# An antibody against an archaeal nucleotidyltransferase, side chain by side chain

The starting design is an antibody Fv that lies across helices and a strand of its target, an archaeal polymerase beta nucleotidyltransferase domain-containing protein.

Target: MAELKKQERSIIKVLENEKDILFAYLFGSYAKGTQDEKSDIDIAVYLIDEKILEKYPLYPSKIAIRIEDVLDKKKVDVRILNGSTLRFRNQVLMHGKLLHSKDEKKRIEFETSSLDQYYDFKPHIDRYDAARRARLGV

Starting design: VH: QVQLQQSGPRLVRPSQTLSLTCAISGDSVSEYNSYWNWIRQSPSRGLEWLGYTNYFSKWSNDYAVSVKSRITVNPDTSRNQFTLQLNSVTPEDTALYYCARTDSGYYFDYWGQGTLVTVSS VL: QSALTQPASVSGSPGQSITISCTGTSSDVKINASVSWYQQHPDKAPKVLLYYVIKRPSGVSSRFSGSKSGNTASLTISGLQAEDQADYHCSSLVSSGTYVFGGGTKLTVL

In silico complex, binder last:
Amino acid sequence: MAELKKQERSIIKVLENEKDILFAYLFGSYAKGTQDEKSDIDIAVYLIDEKILEKYPLYPSKIAIRIEDVLDKKKVDVRILNGSTLRFRNQVLMHGKLLHSKDEKKRIEFETSSLDQYYDFKPHIDRYDAARRARLGV
Amino acid sequence: QVQLQQSGPRLVRPSQTLSLTCAISGDSVSEYNSYWNWIRQSPSRGLEWLGYTNYFSKWSNDYAVSVKSRITVNPDTSRNQFTLQLNSVTPEDTALYYCARTDSGYYFDYWGQGTLVTVSS
Amino acid sequence: QSALTQPASVSGSPGQSITISCTGTSSDVKINASVSWYQQHPDKAPKVLLYYVIKRPSGVSSRFSGSKSGNTASLTISGLQAEDQADYHCSSLVSSGTYVFGGGTKLTVL
């Protein structure tokens, strides 16, 4: 409990200082509480302007390294929410934890729109997944 | 376990300021991802969200349009509490007042016990 | 009146399923995925049953389920029990970033 809270505060301080990050989530095993010592810390970020990736395609790796520098021997993975799939956005929003937000109105618009679209599209996703599993023999 | 304990006067005269306090245990008023809200309930209007304070690197507030000109919600980090001030009250502000926490999932997960405030002469 | 419309009352017998609706009242007040539902017994504070339309907090019975279609969210209570007799409220964030509540529904268990 206290160690996880300390890690979160350290991550939040890095995210606060990144002018191009509008809001960010913890997801994956660390958000679910199912992590082990070899688990990556998975962080999803929403950028103010995704065009930064055209100039700096390694920006996610840069953020991951900056977070690793304030943590003791933890591997960090940073993924971008801008333009991501509905499936990925649903995973982050339904099973993740908000770490930081600089614009709550924009975050609310993103979250509600993403989940609404996911709910509307879910029957198609389920049919696609069933067909794919059948082709792969699972 | 988060608990919210309310206090404040139960009778306020018209034109005065209604002031209520919500003491927090099991959490910090400055906790990231926590919103500290005031909600009121009356037979004629049902549940009505009034406003919140929250901390994301700085303190922010948002208020319902219907009360925005008269309301202030303030944190008190030294006492781990937050307050409601509602200025220039009228009998229509008579209601059962609740404090409540929102986490980032847009729902009120912990509520205070409620304070019935009557506004009359 | 309320930004969200709920039926004033519903009733059902023990063991039945009932559904309570929550609908946006205008084109400017739309229900979205931020819908939450609250149960309120007399003289008690509301208690959350569902959020994100379908998600149950820990400790809430699986008899409570939710759905959303267009501008209407629904709470379904299956296997109705006497203790389910209460008021039920829906809430949503709207495009302005503020919370609105429905007018409430009184559930009577016959």
């Amino acid at each position: 409990m206290a160690e996880l809270k300390k890690q979160e505060r350290s991550i939040i301080k890095v995210l606060e200082n990144e002018k191009d990050i509008l809001f960010a989530y913890l997801f994956g095993s660390y958000a679910k509480g199912t992590q082990d010592e070899k688990s990556d810390i998975d962080i999803a970020v929403y950028l103010i302007d995704e065009k930064i990736l055209e100039k700096y395609p390694l920006y996610p790796s840069k953020i991951a390294i900056r977070i690793e520098d304030v943590l003791d021997k933890k591997k960090v993975d940073v993924r971008i929410l801008n333009g991501s799939t509905l499936r990925f956005r649903n995973q982050v929003l339904m099973h993740g934890k908000l770490l930081h937000s600089k614009d709550e109105k924009k975050r609310i618009e993103f979250e509600t729109s993403s989940l609404d679209q996911y709910y509307d599209f879910k029957p198609h996703i389920d049919r696609y997944d069933a067909a794919r599993r059948a082709r792969l023999g699972v | 376990q988060v608990q919210l304990q309310q206090s404040g006067p139960r009778l306020v005269r018209p034109s005065q300021t209604l002031s209520l306090t919500c003491a927090i245990s099991g959490d910090s008023v400055s906790e990231y991802n926590s919103y500290w809200n005031w909600i009121r309930q009356s037979p004629s209007r049902g549940l009505e969200w009034l406003g919140y304070t929250n901390y994301f690197s700085k303190w922010s507030n948002d208020y319902a349009v219907s009360v925005k000109s008269r309301i202030t919600v303030n944190p008190d980090t030294s006492r781990n509490q937050f307050t409601l001030q509602l200025n220039s009250v009228t009998p229509e502000d008579t209601a059962l007042y609740y404090c409540a926490r929102t986490d980032s999932g847009y729902y009120f997960d912990y509520w205070g016990q409620g304070t019935l405030v009557t506004v009359s002469s | 009146q309320s930004a969200l419309t709920q039926p004033a009352s519903v009733s059902g017998s023990p063991g039945q399923s009932i559904t309570i609706s929550c609908t946006g009242t205008s084109s400017d007040v739309k229900i979205n995925a931020s819908v939450s539902w609250y149960q309120q017994h007399p003289d008690k504070a509301p208690k959350v049953l569902l959020y994100y339309v379908i998600k149950r907090p820990s400790g809430v019975s699986s008899r409570f389920s939710g759905s959303k279609s267009g501008n209407t969210a629904s709470l379904t209570i299956s296997g109705l029990q006497a203790e389910d007799q209460a008021d039920y409220h829906c809430s949503s964030l709207v495009s302005s970033g503020t919370y609105v509540f429905g007018g409430g529904t009184k559930l009577t268990v016959l």

Numbering runs sequentially along each chain, without an antibody numbering scheme. The heavy chain covers the target strand around Leu98 and His100, along with nearby helical residues such as Ile12 and Glu104. The light chain rests on target Met94 and the helical stretch from Glu111 to Tyr119.

All structures and outcomes here are computed predictions, not measurements. Each step is compared with the baseline, the best design up to that point.

## Loops around the central helix

Step 1 combines heavy-chain Y32M with light-chain N32T. The tyrosine rests against target Ile12 and hydrogen-bonds to His100, while the asparagine touches target Thr112. The pair is predicted to weaken binding greatly. No reliable bound arrangement emerges, so neither substitution can be singled out.

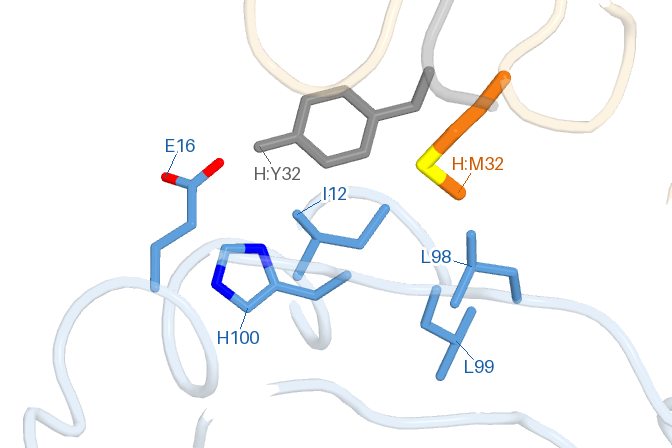
Heavy-chain Y32M, with the old side chain in gray, the new one in orange, and target residues including Ile12, Glu16 and His100 in blue. Here and below, any dashes link polar atoms that lie close in one sampled model; the description keeps to bonds found in a majority of the models.

Step 2 makes the light-chain substitutions A33L and Y52D. The alanine nestles against target Leu115, Asp116 and Tyr119; the tyrosine lies on target Met94 and Leu115 and hydrogen-bonds to Glu111. This variant comes out far behind in the prediction and cannot be placed with confidence. One possible cost is putting a carboxylate beside a hydrophobic patch and a glutamate.

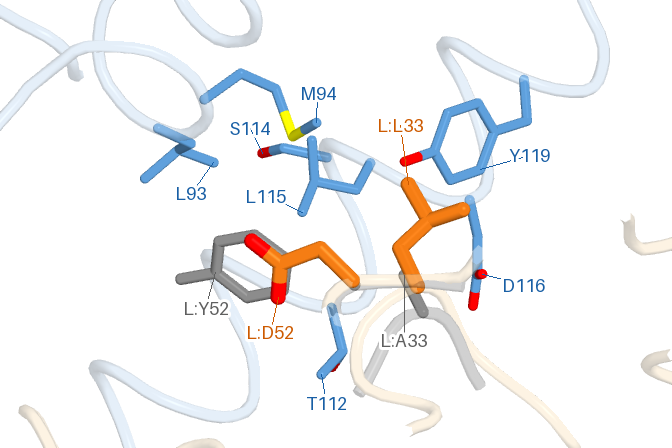
Light-chain A33L and Y52D, laid onto the earlier design's pose, near target Met94, Leu115, Asp116 and Tyr119.

Step 3 pairs heavy-chain N54Y and Y106R. The asparagine has no consistent partner, whereas the outgoing tyrosine contacts target Arg107, Ile108 and Glu111. The predicted effect is positive, and both substitutions enter the baseline. Heavy-chain Tyr54 now reaches target Glu104, and heavy-chain Arg106 hydrogen-bonds to the backbone of target Leu93 and Gly96. Heavy-chain Phe56 also settles against target His100 and Ser101. Broader coverage probably helps, though the credit cannot be divided.

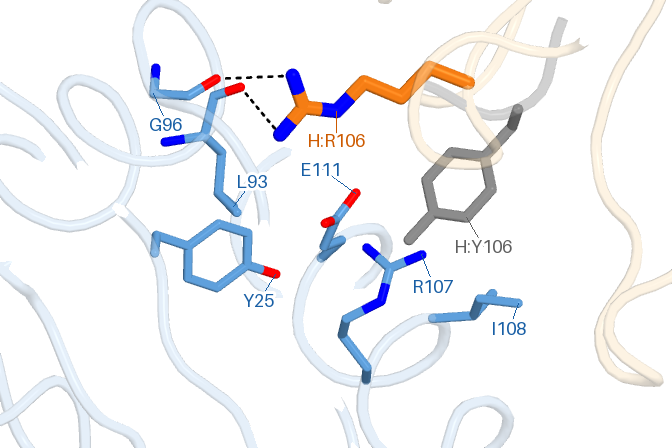
Heavy-chain Y106R among target Leu93, Gly96, Arg107 and Glu111.

Step 4 is light-chain L93M, at a leucine that only grazes target Ile108. Predicted binding is essentially unchanged, so the leucine stays. Methionine makes fuller contact with that isoleucine, but exchanging one hydrophobic side chain for another apparently adds little here.

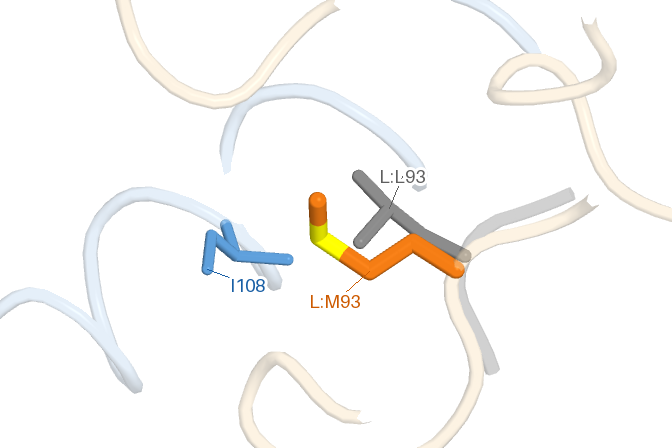
Light-chain L93M beside target Ile108.

Step 5 brings together heavy-chain S104K and light-chain Y52N. The serine sits against target Leu98, its backbone hydrogen-bonded to Arg107, and the tyrosine covers target Met94 and Leu115. These changes are expected to hurt badly. There is no dependable structure to explain why, although crowding by the lysine and loss of the aromatic ring are both plausible.

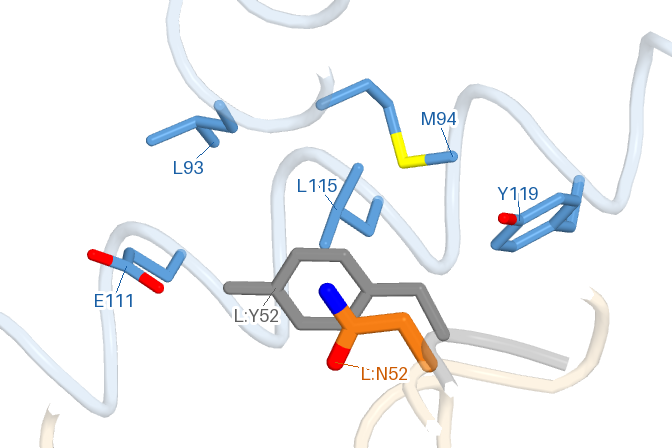
Light-chain Y52N with target Met94, Glu111, Leu115 and Tyr119.

## The light-chain side of the interface

Step 6 tries light-chain A33F alone, replacing the alanine tucked against target Leu115, Asp116 and Tyr119. It is predicted to weaken binding. Phenylalanine keeps the backbone hydrogen bond to target Asp116 and reaches Met94, but its neighbors pay. Light-chain Tyr52 and Val53 lose contacts with target Tyr119, and light-chain Lys68 loses its salt bridge to target Asp116. The rigid ring seems to displace more than it contributes.

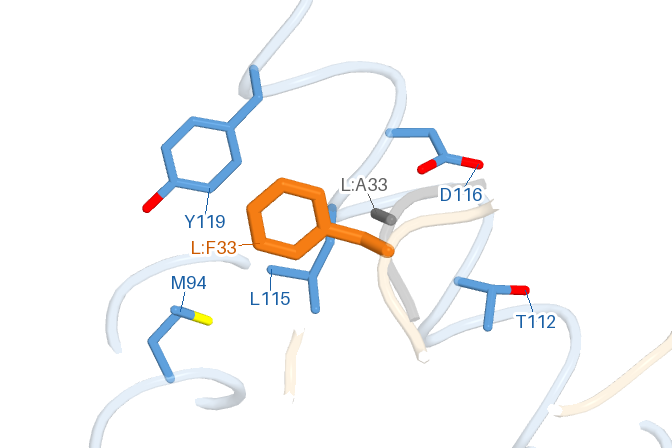
Light-chain A33F among target Met94, Leu115, Asp116 and Tyr119.

Step 7 combines heavy-chain R106F with light-chain Y52S. The arginine bonds to the target backbone at Leu93 and Gly96, and the tyrosine side chain meets target Met94, Glu111 and Leu115. The variant falls behind in the prediction. Phenylalanine lies against target Ile108 and Glu111, while serine retains only a backbone hydrogen bond to target Tyr119. Light-chain Ile54 also leaves target Met94, so uncovering that hydrophobic surface may be part of the cost.

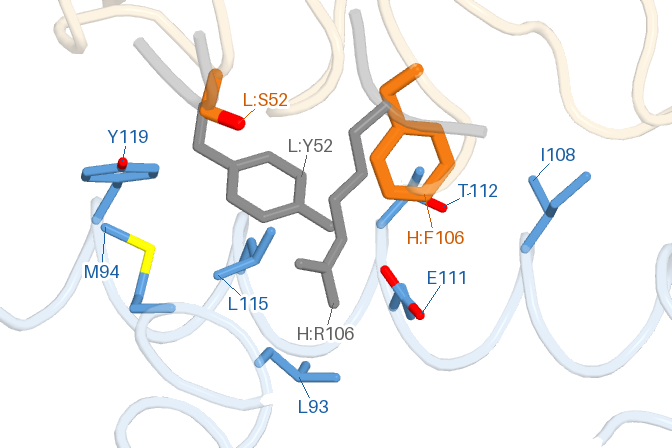
Heavy-chain R106F and light-chain Y52S with target Met94, Ile108, Glu111 and Tyr119.

Step 8 introduces light-chain N32R, where asparagine rests on target Thr112. The substitution is predicted to strengthen binding and is carried forward. Arginine keeps that contact and adds salt bridges to target Glu109 and Asp116, suggesting that its long, charged side chain suits this acidic helix face. Elsewhere, heavy-chain Asp62 pairs with target Lys105, and heavy-chain Arg106 gives up its bonds to the target backbone.

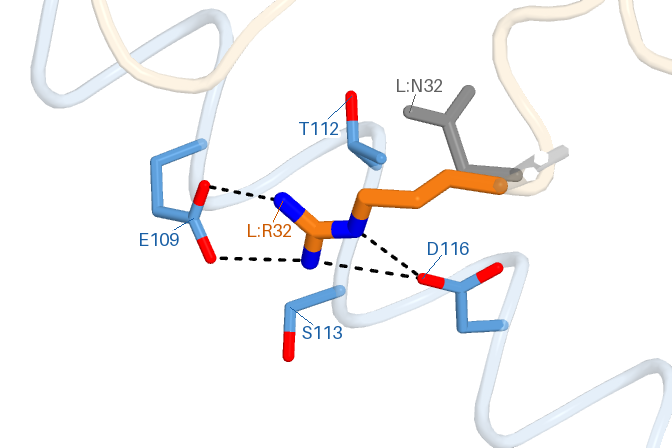
Light-chain N32R alongside target Glu109, Thr112 and Asp116.

Step 9, light-chain R32K, exchanges that bridging arginine for another positive residue. The predicted effect is negative. Lysine still touches target Thr112 but forms neither salt bridge. Charge alone appears insufficient: arginine's broad guanidinium group can engage separate carboxylates more readily than lysine's single amine.

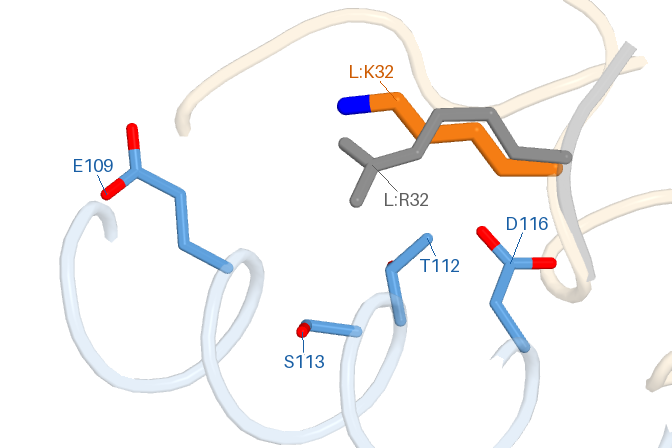
Light-chain R32K with target Glu109, Thr112, Ser113 and Asp116.

Step 10 makes light-chain S34H and I54V. The serine skims target Thr112, and the isoleucine leans on target Met94 and Tyr119. Together, the substitutions are expected to hurt. Histidine makes only glancing contacts, valine scarcely reaches the isoleucine's partners, and a baseline salt bridge between heavy-chain Arg106 and target Glu111 disappears. Thinner hydrophobic packing may contribute.

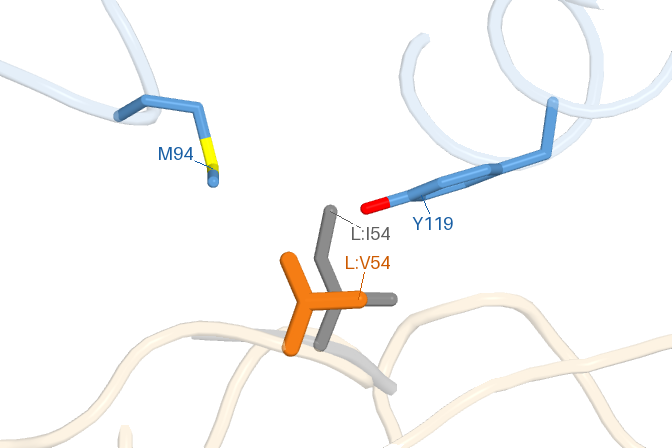
Light-chain I54V next to target Met94 and Tyr119.

Step 11 changes adjacent light-chain residues with R32S and A33M. The arginine bridges target Glu109 and Asp116, and the alanine touches target Leu115, Asp116 and Tyr119. The prediction comes out about level, and the baseline stands. Serine loses the salt bridges, methionine preserves the alanine's contacts, and light-chain Lys55 and Lys68 pick up target His95 and Asp116, respectively. Those gains may offset the missing arginine.

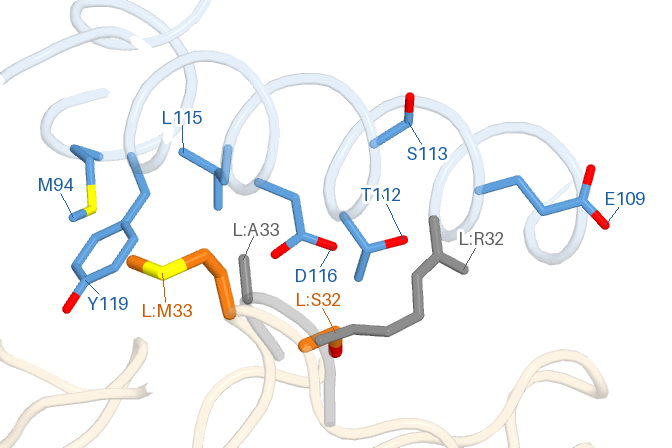
Light-chain R32S and A33M near target Glu109, Leu115, Asp116 and Tyr119.

Step 12 pairs light-chain Y52V and S96D. The tyrosine spans target Met94, Glu111 and Leu115, while the serine just brushes target Lys105. Binding is predicted to weaken. Valine contacts target Met94 and Tyr119 but misses Leu115 and the Glu111 hydrogen bond, and aspartate forms no salt bridge with the lysine. A small hydrophobic residue probably does only part of the tyrosine's job.

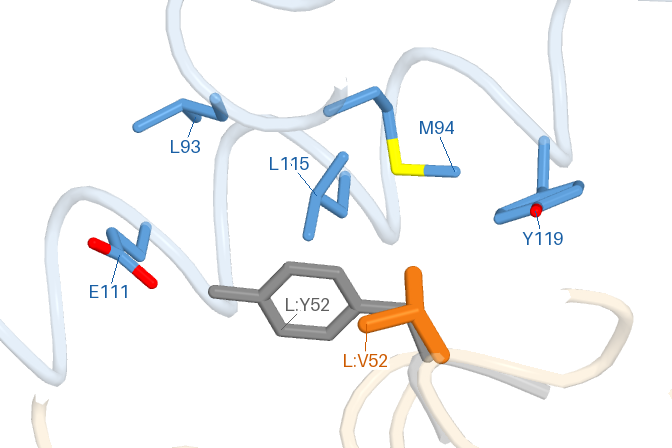
Light-chain Y52V among target Met94, Glu111, Leu115 and Tyr119.

## The heavy-chain loops and the neighboring light-chain edge

Step 13 trims two heavy-chain side chains with S104G and R106A. The serine touches target Leu98; the arginine pairs with target Glu111 while lying close to the like-charged Arg107. The predicted effect is strongly negative. Glycine keeps the backbone hydrogen bond to target Arg107 but loses Leu98, and alanine finds no lasting partner. Heavy-chain Tyr32 also loses its hydrogen bond to target Glu16. These losses seem to outweigh any relief from repulsion.

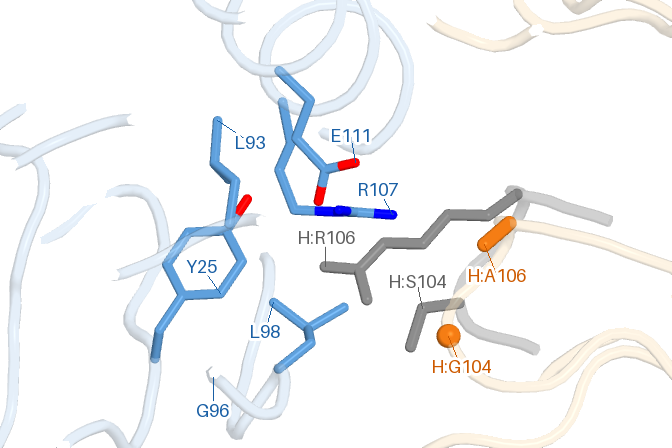
Heavy-chain S104G and R106A with target Leu98, Arg107 and Glu111.

Step 14 is heavy-chain Y35K, at a tyrosine that lies against target Glu104 and hydrogen-bonds to it. The variant comes out ahead in the prediction and becomes the baseline. Lysine keeps the packing and forms a salt bridge with the glutamate. That pairing apparently outweighs both its proximity to target Arg107 and the loss of the bridge from heavy-chain Asp62 to target Lys105.

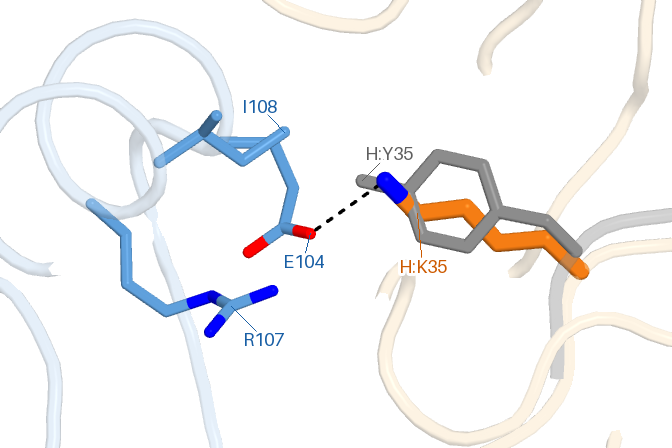
Heavy-chain Y35K beside target Glu104, Arg107 and Ile108.

Step 15 combines heavy-chain Y32F with light-chain S96I. The tyrosine contacts target Ile12 and His100 and hydrogen-bonds to Glu16; the serine lightly touches target Lys105. The pair is expected to hurt. Phenylalanine keeps the ring contacts and adds target Leu99, and isoleucine rests on target Lys105. However, target Glu16 loses its hydrogen bonds to both the tyrosine and heavy-chain Ser57, which extra packing may not repay.

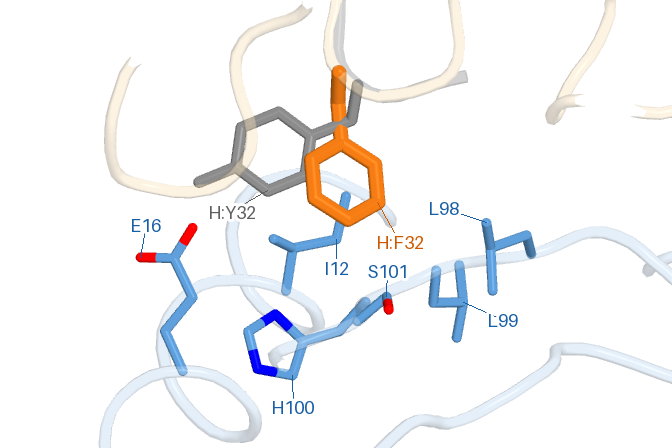
Heavy-chain Y32F with target Ile12, Glu16, Leu99 and His100.

Step 16 makes heavy-chain N33G and light-chain G97Y. The asparagine touches target Lys97 and hydrogen-bonds to the backbone of Leu98, while the outgoing glycine is only just in reach of target Ile108. The pair is predicted to strengthen binding, and both are kept. Heavy-chain Gly33 makes little contact, but light-chain Tyr97 lies against target Lys105, which regains its bridge to heavy-chain Asp62. Heavy-chain Lys35 is also no longer close to target Arg107. New packing and reduced repulsion could both matter, and neither substitution is tested alone.

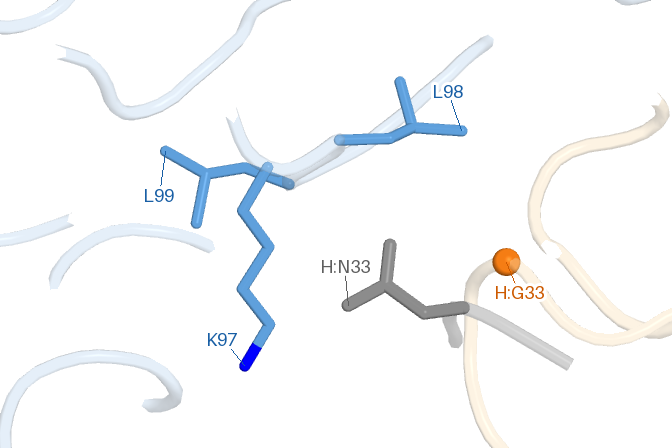
Heavy-chain N33G next to target Lys97, Leu98 and Leu99.

## The whole interface

The best design overall is the one from step 16, which comes out far ahead of the start in the prediction and has a confidently modelled interface. It carries heavy-chain N33G, Y35K, N54Y and Y106R, plus light-chain N32R and G97Y.

Final design: VH: QVQLQQSGPRLVRPSQTLSLTCAISGDSVSEYGSKWNWIRQSPSRGLEWLGYTYYFSKWSNDYAVSVKSRITVNPDTSRNQFTLQLNSVTPEDTALYYCARTDSGRYFDYWGQGTLVTVSS VL: QSALTQPASVSGSPGQSITISCTGTSSDVKIRASVSWYQQHPDKAPKVLLYYVIKRPSGVSSRFSGSKSGNTASLTISGLQAEDQADYHCSSLVSSYTYVFGGGTKLTVL

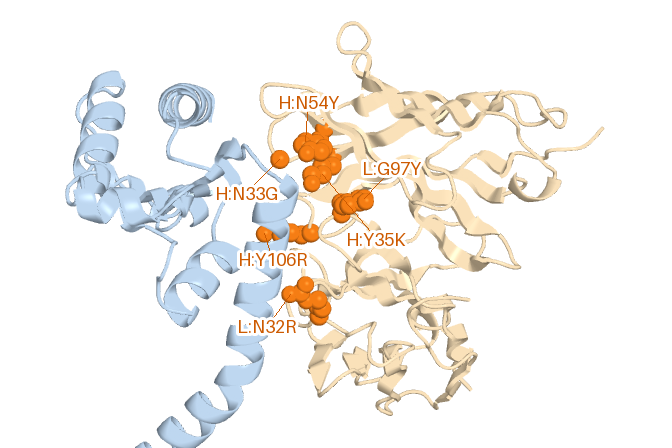
The final complex, with the target in pale blue, the binder in pale orange, and side chains that differ from the start as orange spheres.

The predictions favor positive side chains matched to the target's acidic residues: arginine at light-chain 32 for Glu109 and Asp116, and lysine at heavy-chain 35 for Glu104. Single substitutions support both choices.

They also favor keeping target Met94, Leu115 and Tyr119 covered by light-chain Ala33, Tyr52 and Ile54. On the other side, heavy-chain Tyr32 offers a ring to target Ile12 and His100 and a hydroxyl to Glu16, while heavy-chain Phe56 and Ser104 cover target Leu98. Tyrosines at heavy-chain 54 and light-chain 97 extend the packing to target Glu104 and Lys105. These preferences are less certain, because they rest mostly on paired substitutions and modelled contacts.

The predictions argue against lysine at light-chain 32 and a rigid ring at light-chain 33, although flexible methionine is tolerated there in one pairing. They also disfavor stripping heavy-chain 104 and 106 together, and every variant that replaces light-chain Tyr52 falls behind. On this surface, added contact looks most useful when it leaves the hydrophobic patch covered and the target's acidic residues partnered.